The target is a Stage 0 sporulation protein A homolog, possibly just one domain of it.

Target sequence: MMDESRLNILLVEDNEDHAELIMRSLEEQQIKSHVIHVTDGEKALDYLFHRGEYSQEEKYPRPNLILLDLRLPKVDGLGVLKEIKQAEELRIIPTVVLTSSESENDIYRAYNYYANSFLVKPMDFQQFNELMLKLGRYWLKCNANPVR

Starting nanobody, numbered sequentially along the chain: EVQLLESGGGLVQAGDSLRLSCAASGRTSSLELMGWFRQAPGKEREFVAAINLRIGNTYYADSVKGRFTISRDNAKNTVYLQMNSLKPEDTAIYYCAADRVFLSLGVDDEDIYDYWGQGTQVTVSS

Structure prediction before any mutation:
Amino acid sequence: MMDESRLNILLVEDNEDHAELIMRSLEEQQIKSHVIHVTDGEKALDYLFHRGEYSQEEKYPRPNLILLDLRLPKVDGLGVLKEIKQAEELRIIPTVVLTSSESENDIYRAYNYYANSFLVKPMDFQQFNELMLKLGRYWLKCNANPVR
Amino acid sequence: EVQLLESGGGLVQAGDSLRLSCAASGRTSSLELMGWFRQAPGKEREFVAAINLRIGNTYYADSVKGRFTISRDNAKNTVYLQMNSLKPEDTAIYYCAADRVFLSLGVDDEDIYDYWGQGTQVTVSS
């Protein structure tokens, strides 16, 4: 985990315009973050499990937040969530799902696979920024009080 | 702005039931989370229950699990706390709390909640 104030974000989003909007929103709101952007579920799993081009763990540190689009090429977002749930060290990483659908079925399935929050596209960036700030505070409290 | 108004508190006997209501007004369409905290005399405020307003998932403190039920009526912008099998230890001021984001991590942390009611007294006599 990075230090007390920084969000180390794995952004899994195949749409480059959406990814740029997310990164710009973090900058405009002065949220201390480092974003690693991958464009499909296979790359997301390779990053999280230190495989392929992401095998050098020192170069590709574990994130403390995952922003995960449900609609992805190769391995979709529910597939990524299922794999994260099966690995104890990854399951504890907060995961926020990004979706273009308010489908209750997609939302219920994501929660069954340990999603911690949802954001529906097109994104309400005030809501997004409030969520990012609260996740940052959560991490500060966890680092300051590891027993909790 | 969002305003929260609790009602339904009162004096009851141990073993009785009571239902609290929290009505939200103002910019309520942006709310994603509502919950209840309580503060007994001389103690710190503690989490009781919370509900995700979008999908209805609920969360409970261990001390009330099985006895209390949180529910919602989104048409009325209201959440309820049904408190059954009340004990003297449940005596407290009960506060409604709300927030514009839902985060399953830390729903029991009062610092997550931006909006708070004034509280309603619940007293359970033995």

All structures and binding outcomes here are predicted, not measured.

## Step 1: positions 57 and 103

The binder takes p.Asn57Ser in CDR2 and p.Leu103Glu in CDR3. Asn57 grazes target Tyr111, while Leu103 packs against target Asn116, Leu131 and Leu135.

The pair is likely a wash, so the starting design remains the incumbent. The pose changes, though: Glu103 now forms a salt bridge with target Arg6 and a hydrogen bond with His34, and Ser57 brushes Glu27. A carboxylate probably suits the original leucine patch poorly.

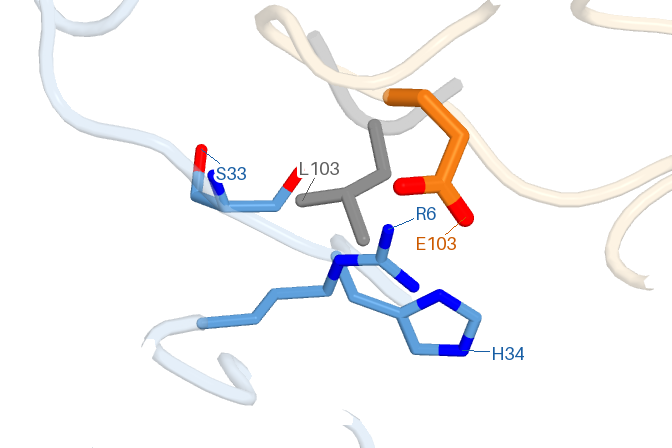
p.Leu103Glu with target Arg6 and His34, the old binder overlaid on the new pose (old side chain gray, new orange, target blue). These views use one predicted model apiece and draw its polar contacts as dashes; the discussion ignores those that don't recur across predictions.

## Step 2: positions 52 and 101

Next come p.Asn52Asp in CDR2 and p.Val101Ala in CDR3. Asn52 hydrogen-bonds to target Tyr111, and Val101 rests on target Gln127, Leu131 and Lys134.

In silico, these swaps should lower affinity sharply, and they are dropped. No reliable pose emerges. Less hydrophobic cover for Leu131, a new charge beside Tyr111, or both could be responsible.

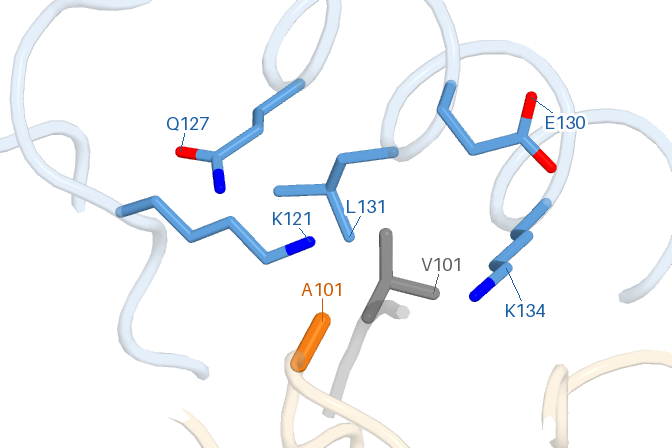
p.Val101Ala with target Gln127, Leu131 and Lys134.

## Step 3: positions 32 and 106

Here the swaps are p.Glu32Gln in CDR1 and p.Gly106Ala in CDR3. The old residues only skim target Gln127 and Tyr138, respectively.

This variant's predicted binding is on par with the incumbent's, and the incumbent stays. Both light contacts persist, Gln32 also brushes target Phe118, and binder Leu103 slips off Leu131. Both positions seem peripheral enough to tolerate small changes.

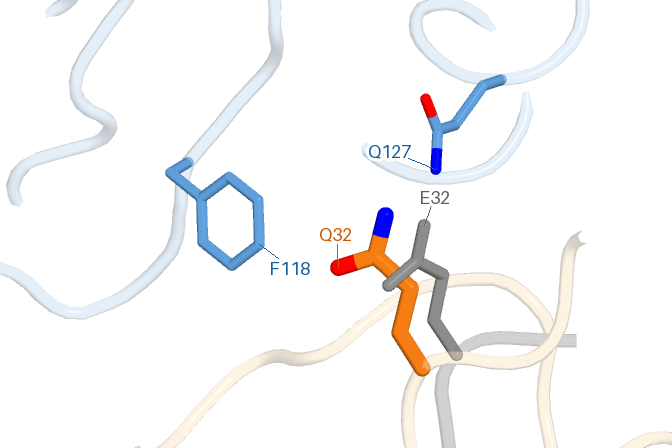
p.Glu32Gln with target Phe118 and Gln127.

## Step 4: positions 101 and 103

The swaps p.Val101Ile and p.Leu103Ile alter two CDR3 residues that share target Leu131. Val101 also touches target Gln127 and Lys134, and Leu103 touches Asn116 and Leu135.

The binder bearing them underperforms the incumbent in the prediction and is discarded. Ile101 lies on target Glu130 and Leu131, Ile103 trades Asn116 for Lys134, and binder Arg100 loses its backbone hydrogen bond to Gln127. Both side chains remain hydrophobic, so shape probably matters here too.

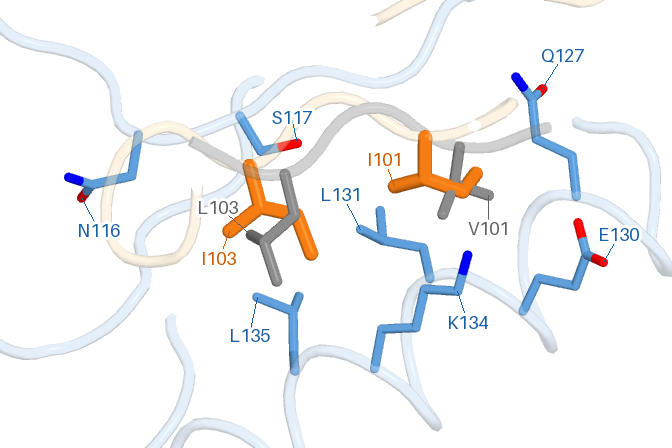
p.Val101Ile and p.Leu103Ile with target Asn116, Glu130, Leu131 and Leu135.

## Step 5: positions 111 and 112

Further along CDR3 are p.Asp111Ser and p.Ile112Ala. Asp111 forms a salt bridge with target Lys141, while Ile112 packs on target Lys134 and bonds to it through the backbone.

Computed against the incumbent, the outcome is flat, and the pair is not kept. The salt bridge and packing vanish, but both new residues make backbone hydrogen bonds to Lys134, which may compensate.

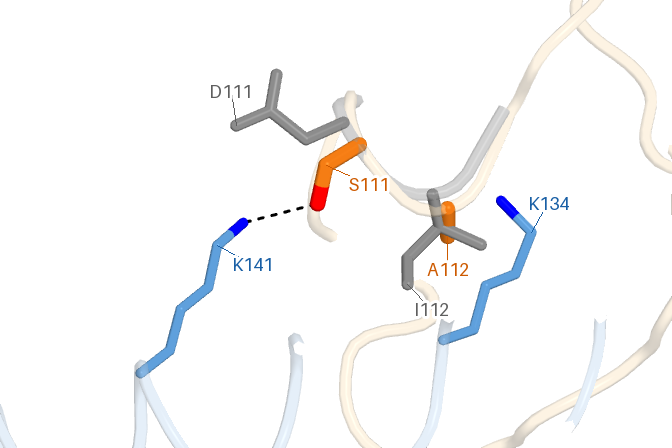
p.Asp111Ser and p.Ile112Ala with target Lys134 and Lys141.

## Step 6: positions 32 and 55

Two aromatics enter with p.Glu32Phe and p.Ile55Tyr. Glu32 grazes target Gln127, and Ile55 in CDR2 sits against Ile107 and Tyr111 on a target helix.

Against the incumbent, this pair likely loses on binding, so it goes no further. The new rings touch the same partners as before, leaving the loss unexplained by contacts.

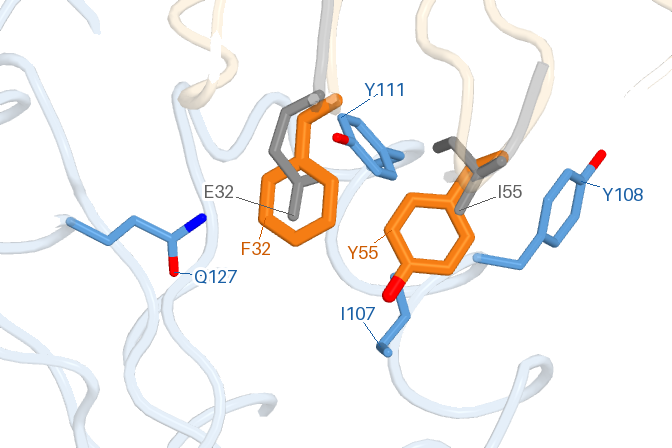
p.Ile55Tyr and p.Glu32Phe with target Ile107, Tyr111 and Gln127.

## Step 7: positions 99 and 100

The swaps p.Asp99Val and p.Arg100Asp change neighboring CDR3 charges. Asp99 pairs with target Lys134, while Arg100 pairs with target Glu130 and makes a backbone hydrogen bond to Gln127.

The combination is likely a major setback and is rejected. It cannot be placed on the target with confidence. Plausibly, Asp100 repels Glu130 while Val99 leaves Lys134 short of a polar partner.

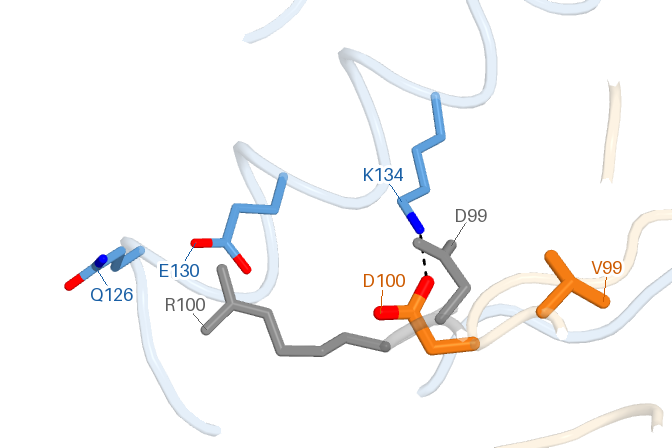
p.Arg100Asp and p.Asp99Val with target Glu130 and Lys134.

## Step 8: positions 99 and 112

Now p.Asp99Ser joins p.Ile112Ala. Both old residues engage target Lys134, Asp99 by a salt bridge and Ile112 by packing and a backbone bond.

In silico, the pair should raise affinity, and it becomes the incumbent. Ser99 hydrogen-bonds to Lys134, and Ala112 keeps the backbone bond. With binder Asp114 already serving that lysine, a neutral partner may ease the crowding of negative charge. Ala112 also appeared in the tie at step 5, which hints at Ser99, but neither swap is tested alone.

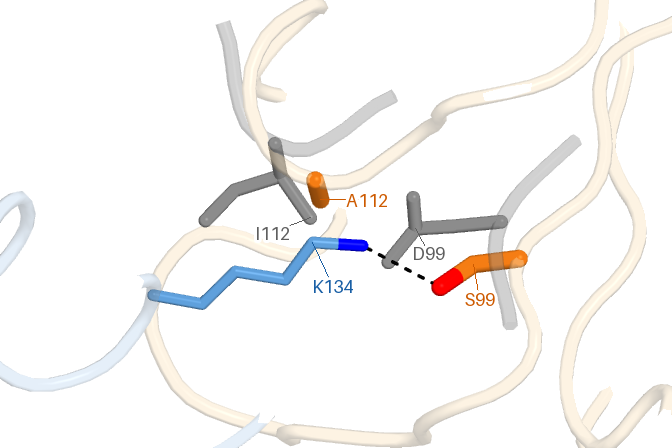
p.Asp99Ser and p.Ile112Ala with target Lys134.

## Step 9: positions 109 and 113

On this background come p.Asp109Thr and p.Tyr113Asn, both in CDR3. Asp109 forms a salt bridge with target Lys141, and Tyr113 skims target Lys134.

Predicted binding matches that of the incumbent, which stays. Thr109 has no lasting contact, and Asn113 still skims Lys134. Elsewhere, binder Ile55 shifts from target Tyr108 to Ile107, and binder Asp111 gains a backbone bond to Lys134. As in step 5, one bridge to Lys141 appears expendable.

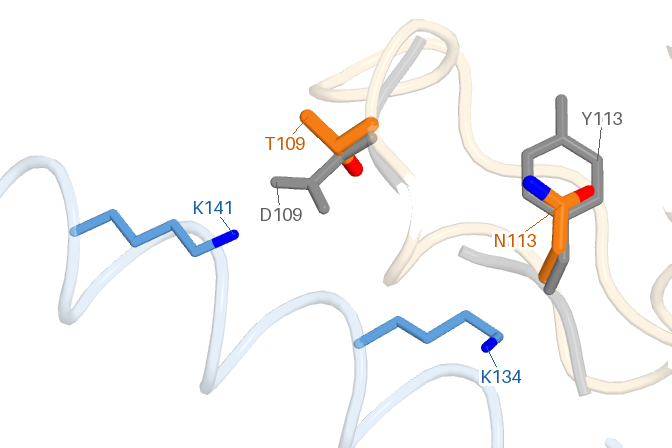
p.Asp109Thr and p.Tyr113Asn with target Lys134 and Lys141.

## Step 10: positions 57 and 105

This step combines p.Asn57Ser with p.Leu105Val. Asn57 has no stable contact in the incumbent, whereas Leu105 in CDR3 packs against target Pro94, Asn116 and Tyr138.

The binder bearing both is predicted to perform like the incumbent and is set aside. Ser57 stays clear of the target, and Val105 retains only Tyr138, suggesting that leucine's full reach is unnecessary.

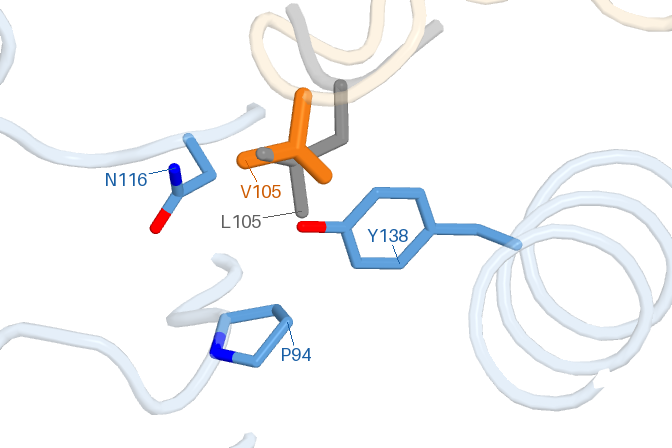
p.Leu105Val with target Pro94, Asn116 and Tyr138.

## Step 11: positions 55 and 104

The swaps are p.Ile55Val and p.Ser104Asp. Ile55 currently leans on target Tyr108, and Ser104 in CDR3 grips target Asn116 through packing and hydrogen bonds, including a backbone-to-backbone one.

The computed outcome is level with the incumbent, so neither is adopted. Val55 touches target Ile107, Tyr108 and Tyr111, and Asp104 reproduces the hold on Asn116. Both probably preserve the chemistry their sites need.

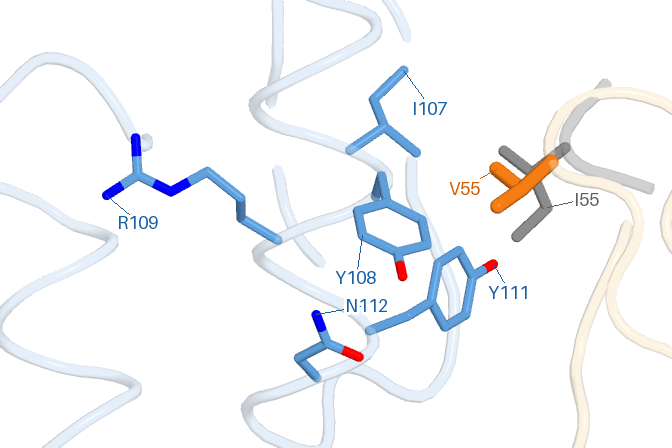
p.Ile55Val with target Ile107, Tyr108 and Tyr111.

## Step 12: positions 55 and 100

Next are p.Ile55Met and p.Arg100Ile. Ile55 rests on target Tyr108. Arg100 packs on target Gln126, besides bonding to Gln127 and pairing with Glu130.

Against the incumbent, the variant likely ties and is not retained. Met55 spans target Ile107, Tyr108 and Tyr111, and binder Asn52 regains its hydrogen bond to Tyr111. Ile100 keeps the backbone bond and packs against Gln126, Gln127 and Glu130, perhaps offsetting the missing salt bridge.

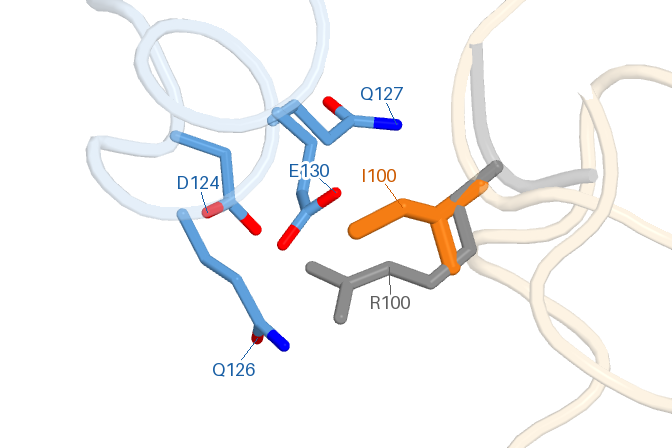
p.Arg100Ile with target Gln126, Gln127 and Glu130.

## Step 13: positions 55 and 103

Here p.Ile55Phe accompanies p.Leu103Lys. Ile55 contacts target Tyr108, and Leu103 nestles among target Asn116, Leu131, Lys134 and Leu135.

The pair is likely a severe setback and is abandoned. No dependable pose is found. Lys103 would bring positive charge onto a hydrophobic patch beside Lys134, a plausible cause, though the ring at 55 may contribute.

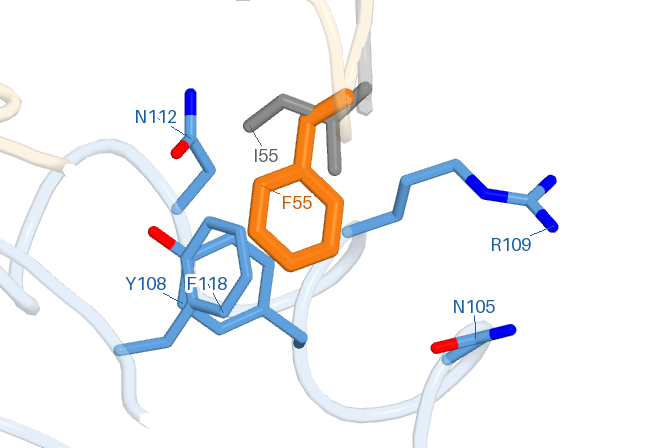
p.Ile55Phe overlaid on the earlier pose, with target Tyr108, Arg109 and Asn112.

## Step 14: positions 105 and 107

In CDR3, p.Leu105Val is paired with p.Val107Ile. Leu105 touches target Pro94, Asn116 and Tyr138, while Val107 makes no consistent target contact.

In silico, these swaps should strengthen binding, and the variant takes over as incumbent. Val105 packs on Pro94 and Tyr138, and binder Ile107 stays off the target. The contacts do not explain the gain. Since Val105 only tied in step 10, alongside Ser57, the isoleucine may help by shaping the loop.

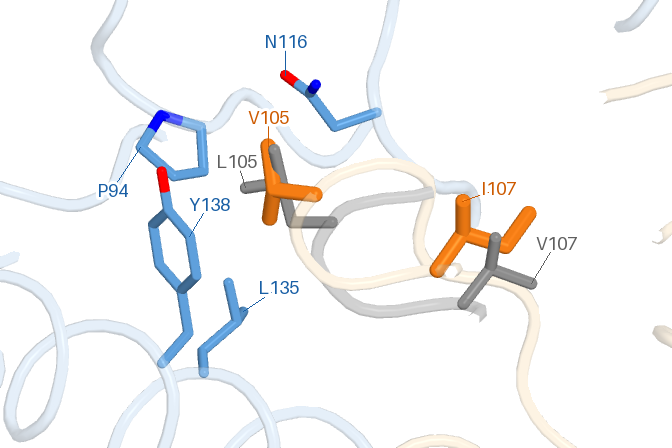
p.Leu105Val and p.Val107Ile with target Pro94 and Tyr138.

## Step 15: positions 100 and 105

The swaps here are p.Arg100Asn and p.Val105Met. Arg100 holds target Glu130 by a salt bridge and Gln127 by a backbone bond, and Val105 sits against target Pro94 and Tyr138.

Predicted binding is weaker than that of the incumbent, which stands. Met105 adds contact with target Asn116, while Asn100 keeps only the backbone bond. Losing the bridge without the packing that Ile100 supplied may be the cost, although Met105 cannot be cleared.

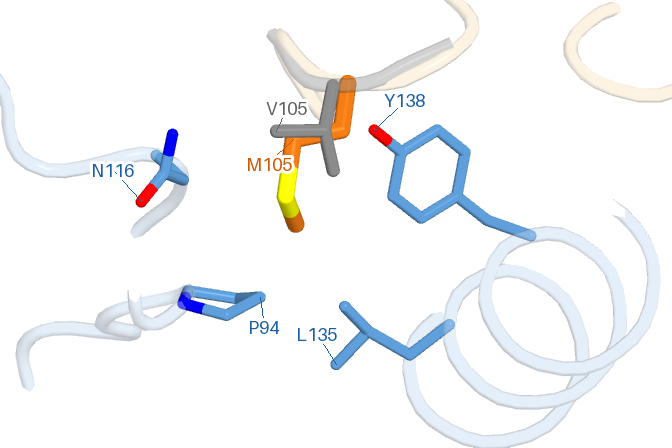
p.Val105Met with target Pro94, Asn116 and Tyr138.

## Step 16: positions 102 and 103

The swaps p.Phe102Leu and p.Leu103Ser shrink adjacent CDR3 side chains. Phe102 packs on target Tyr111 and makes a backbone bond to the strand residue Ser117. Leu103 covers target Asn116, Leu131, Lys134 and Leu135.

The binder bearing them falls far below the incumbent in the prediction and is dropped. Its pose is unresolved, probably because too much hydrophobic packing is removed at once.

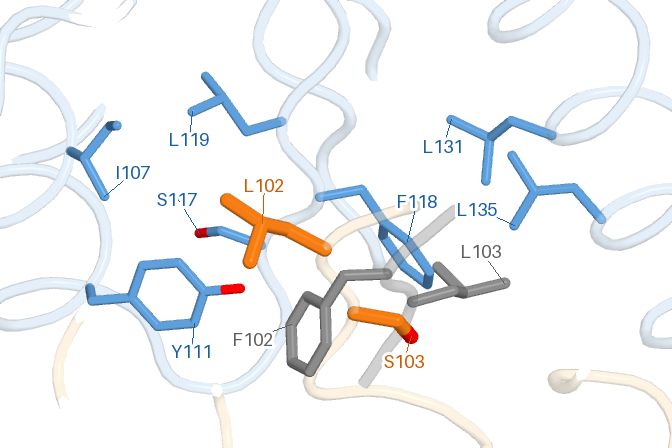
p.Phe102Leu and p.Leu103Ser with target Tyr111, Ser117, Leu131 and Leu135.

## What this target wants

The best design is the one from step 14, carrying p.Asp99Ser, p.Leu105Val, p.Val107Ile and p.Ile112Ala. It is predicted to bind far better than the start, with moderate confidence in the interface.

Final sequence: EVQLLESGGGLVQAGDSLRLSCAASGRTSSLELMGWFRQAPGKEREFVAAINLRIGNTYYADSVKGRFTISRDNAKNTVYLQMNSLKPEDTAIYYCAASRVFLSVGIDDEDAYDYWGQGTQVTVSS

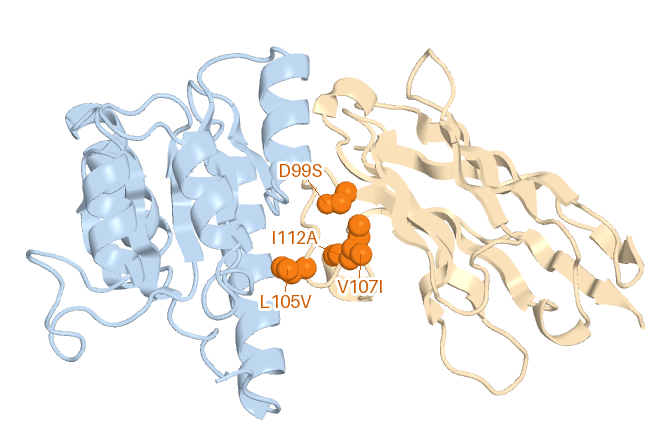
The final complex, with the target pale blue, the binder pale orange and changed side chains as orange spheres.

The predictions favor a hydrophobic CDR3 core: Val101 on target Leu131, Phe102 on Tyr111, Leu103 on Leu131 and Leu135, and a compact Val105 against Pro94 and Tyr138. Backbone hydrogen bonds from binder positions 102 and 104 anchor the loop to target Ser117 and Asn116, and position 104 accepts serine or aspartate. In CDR2, position 55 suits a nonaromatic hydrophobic side chain against the helix bearing target Tyr111.

Around that core, they favor arginine at 100 facing target Glu130, with isoleucine a possible alternative. Target Lys134 is well served by binder Ser99, Asp114 and the backbone of Ala112, and Lys141 by aspartate at 109 or 111.

Because swaps came in pairs, the cautions are inferences. The predictions argue against charged or small polar residues at 103, trimming 101 or 102, aspartate or asparagine at 100, and aromatic rings at 55.